Engineer: The starting design is a 71-residue minibinder: MSKLEKFFEQFGLSEKQKKRVKRRYSPMFGDEDIEKLEKIAKKSKKSPEELAKIYQEGGAYAFLKALIKKE

Its target is the ABM domain-containing protein from Lacticaseibacillus saniviri: MFLMATIQTVFGSRAFLTQLQTKQAAPTLLLKPESHGLDYMLLDSTGRGQFTLPFKYNVLATRGELQKKNYVHMMYFNLAADQEAIFVAQMKTFFDAYEQFPHITGLTLMRLDAKQIQFVLMSSWVSGSDFFALKSTPAFAPLNKFMNRAADQLGFHENGYRVIDPDDDQN

Backbone model:
């Protein structure tokens, strides 16, 4: 019997998450937000982290491996039940092009373990400019109708991050 | 204003912070979950002002941990 891969995220200040990270036996990555005023993210790709009320995700597909100092782009898709099948089909098309994405280091589709239907596409890149260069092309065409939904407050949103070393005060 | 936003309003979050909290946590916290959090907050040994300070200094995780812990 195979265990499903699980990713966990929690959000807080840099100082608090740095201390939380030191208390975890499992390896984690600390992510600094690009937007001023957003919380930092602590990312557990092993699923073994011990957290209070984490966002737990079931991994559905993955390519590559997120690395230190990468830019990480998180895309959150809150969907109705009748949208799931077409979304997954379009996401498979997006994943099939993975080898064509310049300087991508990782791509993971995951689903929130909650009553609401939320998919998260986590992509990692050598730099943020690599992501935004690709986003300005038709590469995102399979996802376009899910990225511009404004039907409710939960629809689509996205956040950018950089993986940082908490011991490096210049991050 | 959602129940989630109203819950966090008592802790002095800015309008931008409340919108971000709503967007981030609404998939995890339905109305019944917020009702439970409101009851926990009323019975907390930490005052609303203490919890607000914890949120401002440590962010969402620090706040949630402080809110639901007995200590």
């Amino acid at each position: 019997m195979f265990l499903m891969a699980t990713i966990q995220t929690v959000f807080g200040s840099r100082a608090f998450l740095t201390q939380l990270q030191t208390k975890q036996a499992a390896p984690t990555l600390l992510l600094k937000p690009e937007s001023h005023g957003l919380d930092y993210m602590l990312l557990d790709s092993t699923g073994r982290g011990q957290f209070t009320l984490p966002f737990k995700y079931n991994v559905l597909a993955t390519r590559g491996e997120l690395q230190k100092k990468n830019y990480v782009h998180m895309m959150y898709f809150n969907l109705a039940a009748d949208q799931e099948a077409i979304f997954v089909a379009q996401m498979k098309t997006f994943f099939d092009a993975y080898e064509q994405f310049p300087h991508i280091t990782g791509l993971t589709l995951m689903r929130l373990d909650a009553k609401q239907i939320q998919f998260v596409l986590m992509s990692s890149w050598v730099s943020g400019s690599d992501f935004f260069a690709l986003k300005s092309t038709p590469a995102f065409a399979p996802l376009n109708k899910f990225m511009n939904r404004a039907a409710d407050q939960l629809g689509f949103h996205e956040n950018g991050y950089r993986v940082i070393d908490p011991d490096d005060d210049q991050n | 204003m959602s129940k989630l936003e109203k819950f966090f309003e008592q802790f002095g979050l800015s309008e931008k912070q409340k919108k971000r909290v709503k967007r981030r946590y609404s998939p995890m916290f339905g109305d019944e979950d917020i009702e439970k959090l409101e009851k926990i907050a009323k019975k907390s040994k930490k005052s609303p002002e203490e919890l607000a300070k914890i949120y401002q200094e440590g962010g969402a995780y620090a706040f949630l941990k402080a809110l639901i812990k007995k200590e």

How does the binder sit?

Analyst: All structures and outcomes here are computed predictions, plausible but unconfirmed by measurement. The binder's helix 2 lies across the target's Phe11, Phe55 and His157. From helix 5, binder Tyr61 nestles among target Val10, Phe16, Leu20, Phe51 and Thr52, while the backbone at the end of helix 4 hydrogen-bonds to target Ser13.

Engineer: The first trial gives the binder tyrosine in place of Ala60. What happens?

Analyst: Predicted affinity decreases sharply. Ala60, on helix 5, makes a backbone hydrogen bond to target Asp39, whereas the variant cannot be placed reliably. The ring may be too bulky there.

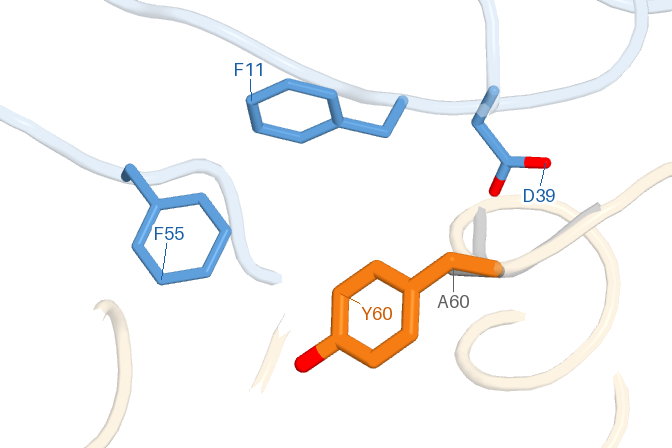
Tyrosine (orange) in place of Ala60 (gray), with target Phe11, Asp39 and Phe55 (blue). Only one of the repeated predictions is pictured each time, with dashes for its possible hydrogen bonds; the text follows the consensus of the predictions, so the two can differ.

Engineer: And serine in place of Arg23, on helix 2?

Analyst: That is inferior to the start by the score. Arginine rests against target His157, which serine hardly reaches, probably because it is too short. Binder Pro27 gains contact with target Gln116, but the starting design remains the current lead.

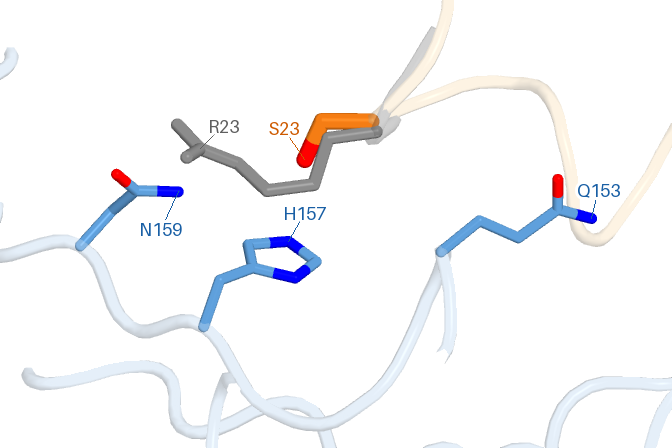
Serine in place of Arg23, with target Gln153, His157 and Asn159.

Engineer: What about tyrosine in place of neighboring Arg24?

Analyst: Predicted affinity increases, and this becomes the current lead. Arginine lies against target Phe11 and Phe55 and hydrogen-bonds to Tyr161. Tyrosine meets target Phe11, Tyr76 and His157 and bonds to Asn159. This aromatic patch seems to suit an uncharged side chain that still reaches a hydrogen-bonding partner.

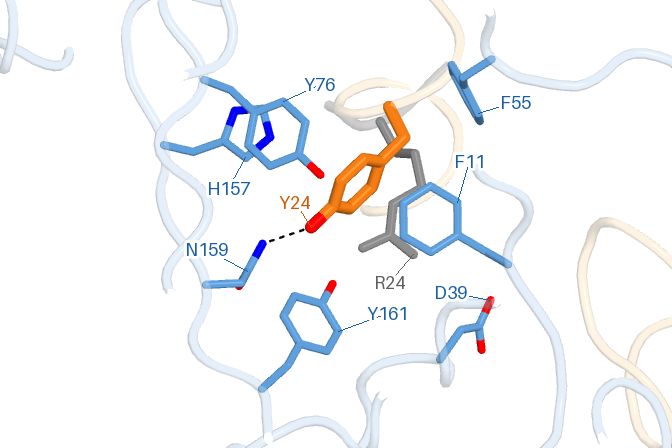
Tyrosine in place of Arg24, with target Phe11, Tyr76, His157, Asn159 and Tyr161.

Engineer: Next come tryptophan in place of Pro27, isoleucine in place of Tyr61 and tryptophan in place of Ala62.

Analyst: The trio is far inferior by the score and has no dependable pose. In the current lead, Pro27 touches target Gln116 and Leu154, Tyr61 fills its hydrophobic pocket, and Ala62 meets target Phe16. Isoleucine might underfill the pocket and the tryptophans might crowd the interface, but their effects cannot be separated.

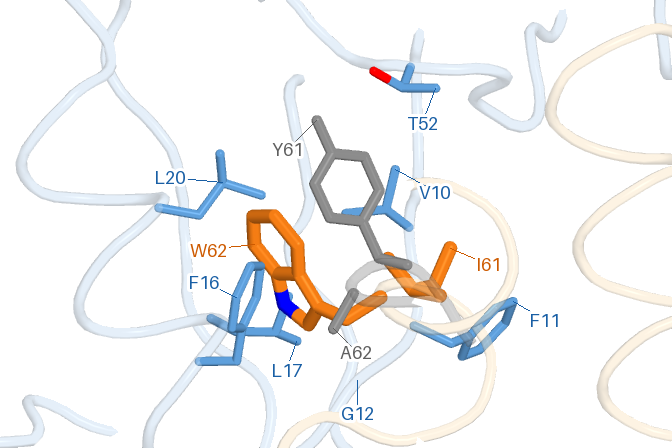
Isoleucine in place of Tyr61 and tryptophan in place of Ala62, overlaid on the earlier pose, with target Val10, Phe16 and Leu20.

Engineer: How does histidine in place of Tyr24 fare?

Analyst: Predicted affinity decreases, so tyrosine stays. Histidine sits against target Phe11, Phe55 and Tyr76 but loses the His157 contact and the Asn159 hydrogen bond. The smaller ring apparently finds no polar partner.

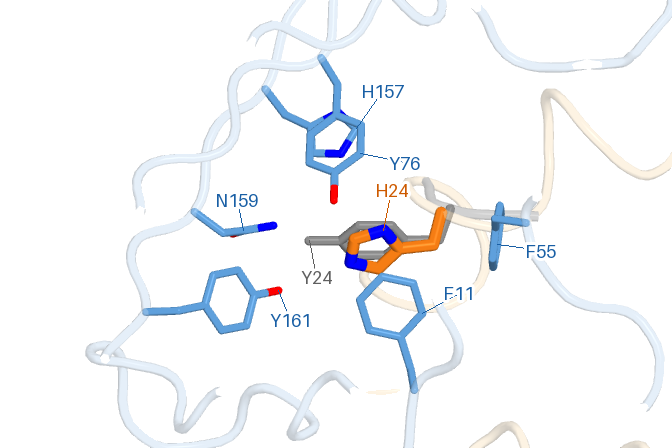
Histidine in place of Tyr24, with target Phe11, Phe55, Tyr76 and Asn159.

Engineer: And tryptophan in place of Arg20, on helix 2?

Analyst: It is superior by the score and is carried forward. Arginine touches target Leu38, bonds to the Gly37 backbone and forms a salt bridge with Asp39. Tryptophan trades these for contact with target Phe11, suggesting that covering this ring is worth more. Binder Lys16 and Ala60 also gain hydrogen bonds, to target His36 and Asp39 respectively.

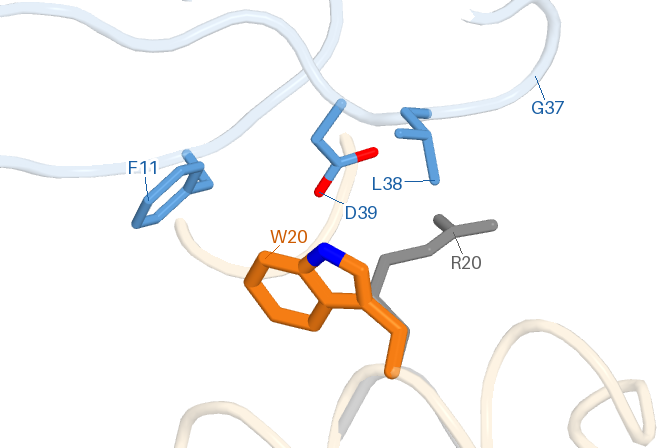
Tryptophan in place of Arg20, with target Phe11, Gly37, Leu38 and Asp39.

Engineer: What of tryptophan in place of Lys16, with leucine in place of both Ala62 and Ile68?

Analyst: Predicted affinity decreases greatly. Position 16 exchanges its bond to the target's His36 backbone for contact with Leu38. On helix 5, Leu62 still meets target Phe16, and Leu68 loses target Thr52 but keeps Leu53, which binder Leu64 now touches too. The lost interactions may matter, though no replacement is isolated.

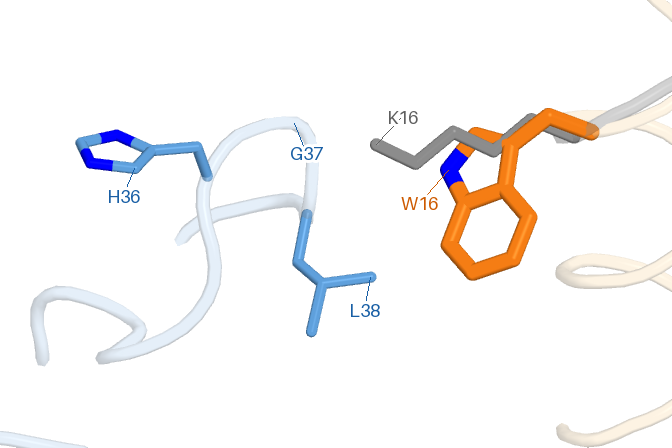
Tryptophan in place of Lys16, with target His36, Gly37 and Leu38.

Engineer: Another trial has isoleucine in place of Lys16, threonine in place of Ser26 and methionine in place of Tyr61.

Analyst: By the score, it is inferior to the current lead. Ile16 loses its hold on the target, while Thr26 keeps target Leu154 and binder Leu64 gains target Leu53. Methionine occupies tyrosine's pocket but lacks its bond to the target's Thr52 backbone. Removing hydrogen-bonding groups is a plausible cause.

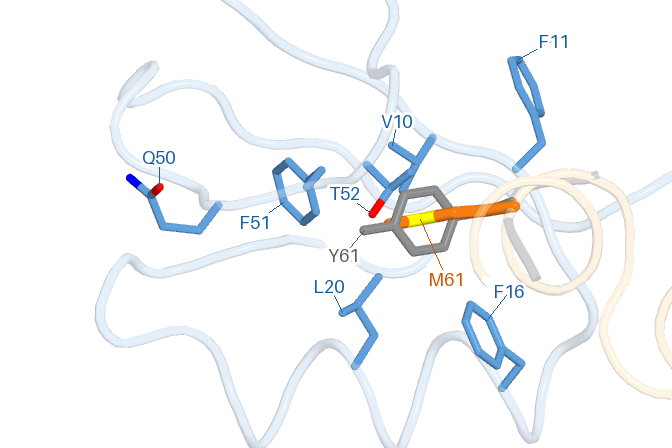
Methionine in place of Tyr61, with target Val10, Phe16, Leu20, Phe51 and Thr52.

Engineer: How about asparagine in place of Arg23, glutamine in place of Tyr24 and isoleucine in place of Ala60?

Analyst: Predicted affinity increases, and all three enter the current lead. Asn23 keeps target His157. Gln24 stays against target Phe11, Phe55 and Tyr76, leaves His157, and bonds to Tyr76 instead of Asn159. Ile60 retains the backbone bond to target Asp39 and adds nonpolar contact with Phe11. Binder Lys16 and Gln17 gain bonds to target Ser35 and Gly37 respectively, and binder Trp20 reaches target Leu38. The fit seems snugger, but the credit belongs to the set.

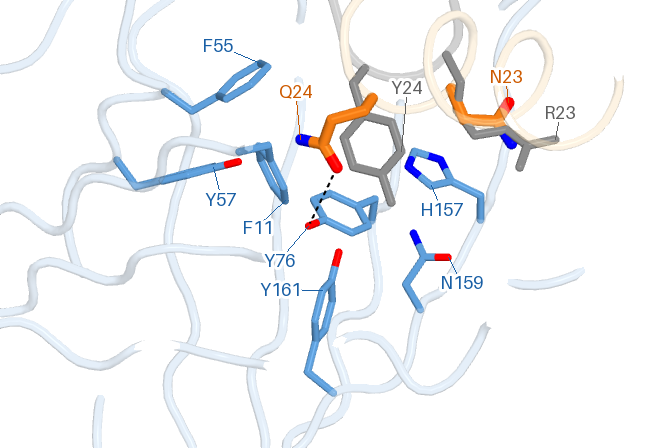
Glutamine in place of Tyr24 and asparagine in place of Arg23, with target Phe11, Phe55, Tyr76 and His157.

Engineer: What does tyrosine in place of Lys22 do?

Analyst: Predicted affinity is about the same, so lysine stays. This helix 2 lysine has no lasting target contact in the current lead, and tyrosine only grazes target Gln153 and Leu154, probably burying little surface.

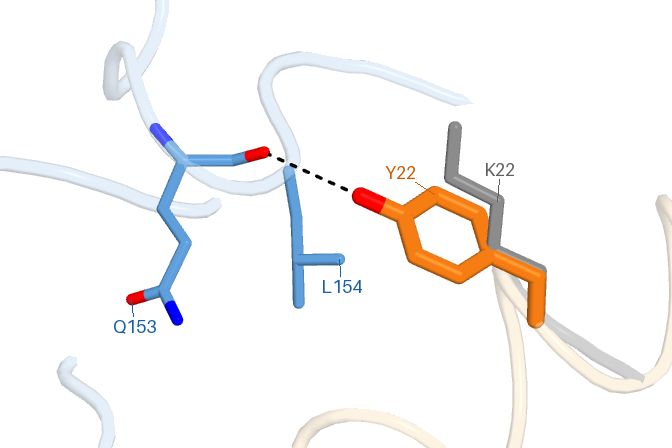
Tyrosine in place of Lys22, with target Gln153 and Leu154.

Engineer: Now take phenylalanine in place of Tyr25, histidine in place of Phe29 and lysine in place of Glu57.

Analyst: That combination is far inferior by the score. Tyr25 lies against target Phe11 and Phe55, loop residue Phe29 brushes target Leu53, and Glu57 bonds to target Ser13. None of their replacements holds a contact. The binder shifts, and its Lys16 loses target Ser35, His36 and Leu38, so the damage extends beyond the replaced positions.

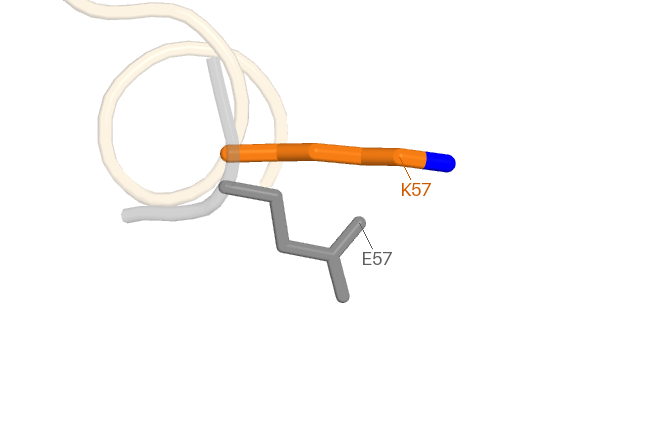
Lysine in place of Glu57, with no target residue near enough to show.

Engineer: And leucine in place of Lys65, on helix 5?

Analyst: It is roughly level by the score and is not kept. Leucine settles against target Thr52, which lysine only skims, but binder Tyr61 loses target Phe51. The changes may cancel.

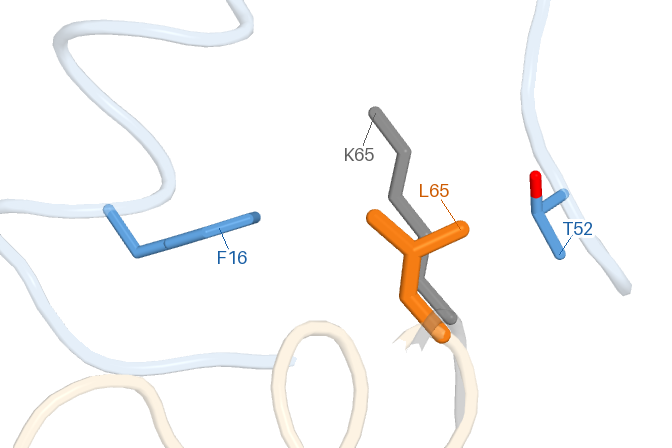
Leucine in place of Lys65, with target Phe16 and Thr52.

Engineer: What about serine in place of Lys70?

Analyst: Predicted affinity hardly moves, and the current lead stands. Neither residue engages the target from this loop, and a new contact between binder Phe29 and target Leu53 brings no evident benefit.

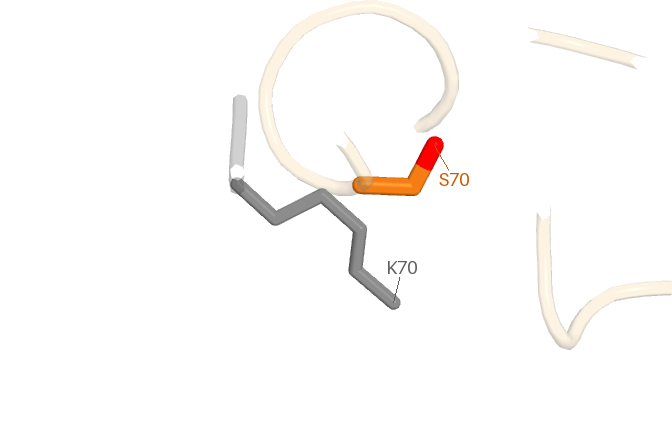
Serine in place of Lys70, with the old binder overlaid on the new pose and no target residue within range.

Engineer: And lysine in place of Glu57 by itself?

Analyst: The result is essentially a tie by the score, so glutamate stays. Both bond to target Ser13 through their backbone, which probably explains why reversing the charge is tolerated, although binder Tyr25 loses target Phe11. This replacement alone therefore does not account for the drop seen alongside those at 25 and 29.

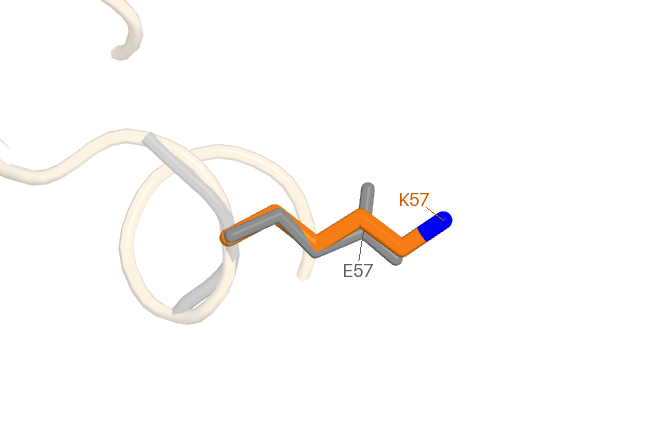
Lysine in place of Glu57, with no target residue close enough to draw.

Engineer: What comes of phenylalanine in place of Gln17, threonine in place of Gln24 and valine in place of Leu64?

Analyst: Predicted affinity decreases steeply, and the current lead is unchanged. On helix 2, Gln17 bonds to the target's Gly37 backbone, and Gln24 lies against target Phe11, Phe55 and Tyr76, bonding to the last. On helix 5, Leu64 touches target Leu53. The variant's placement is too uncertain to give contacts. Phenylalanine's side chain cannot hydrogen-bond as glutamine's does, and the shorter threonine and valine may not reach their partners, but no single replacement can be blamed.

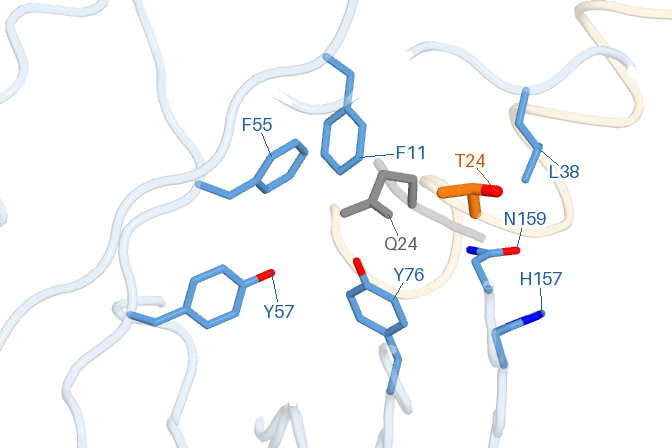
Threonine in place of Gln24, with target Phe11, Phe55 and Tyr76.

Engineer: Which design is best overall?

Analyst: The one carrying Trp20, Asn23, Gln24 and Ile60, which is far superior to the start by the score and has a confidently predicted interface: MSKLEKFFEQFGLSEKQKKWVKNQYSPMFGDEDIEKLEKIAKKSKKSPEELAKIYQEGGIYAFLKALIKKE

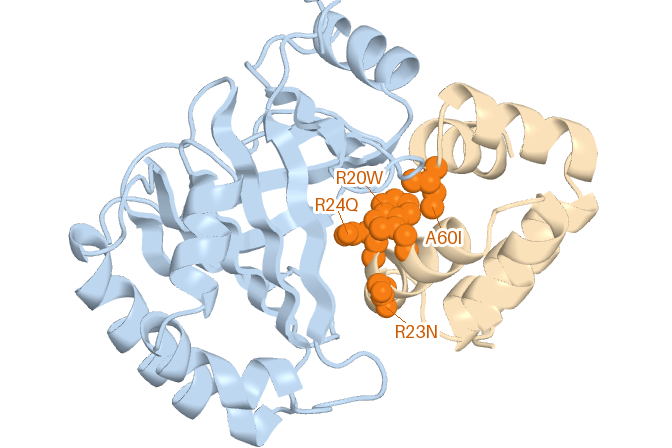
The final complex, with the target pale blue, the binder pale orange and side chains that differ from the start as orange spheres.

Engineer: So what does this target want from a binder?

Analyst: The predictions favor surrounding target Phe11 and Phe55 from helices 2 and 5. On the binder, that means tryptophan at 20 and an uncharged side chain at 24 that both packs and hydrogen-bonds, either tyrosine or, alongside Asn23 and Ile60, glutamine. Position 23 should reach target His157. They also favor keeping binder Lys16 and Gln17 for the target loop from Ser35 to Gly37, binder Tyr25 for the aromatic patch and binder Tyr61 for the hydrophobic pocket, though that evidence comes from combined replacements.

The single replacements at binder positions 22, 57, 65 and 70 make little difference. The predictions disfavor tyrosine at 60, serine at 23, histidine at 24, and combinations that strip hydrogen bonds from the target's loops.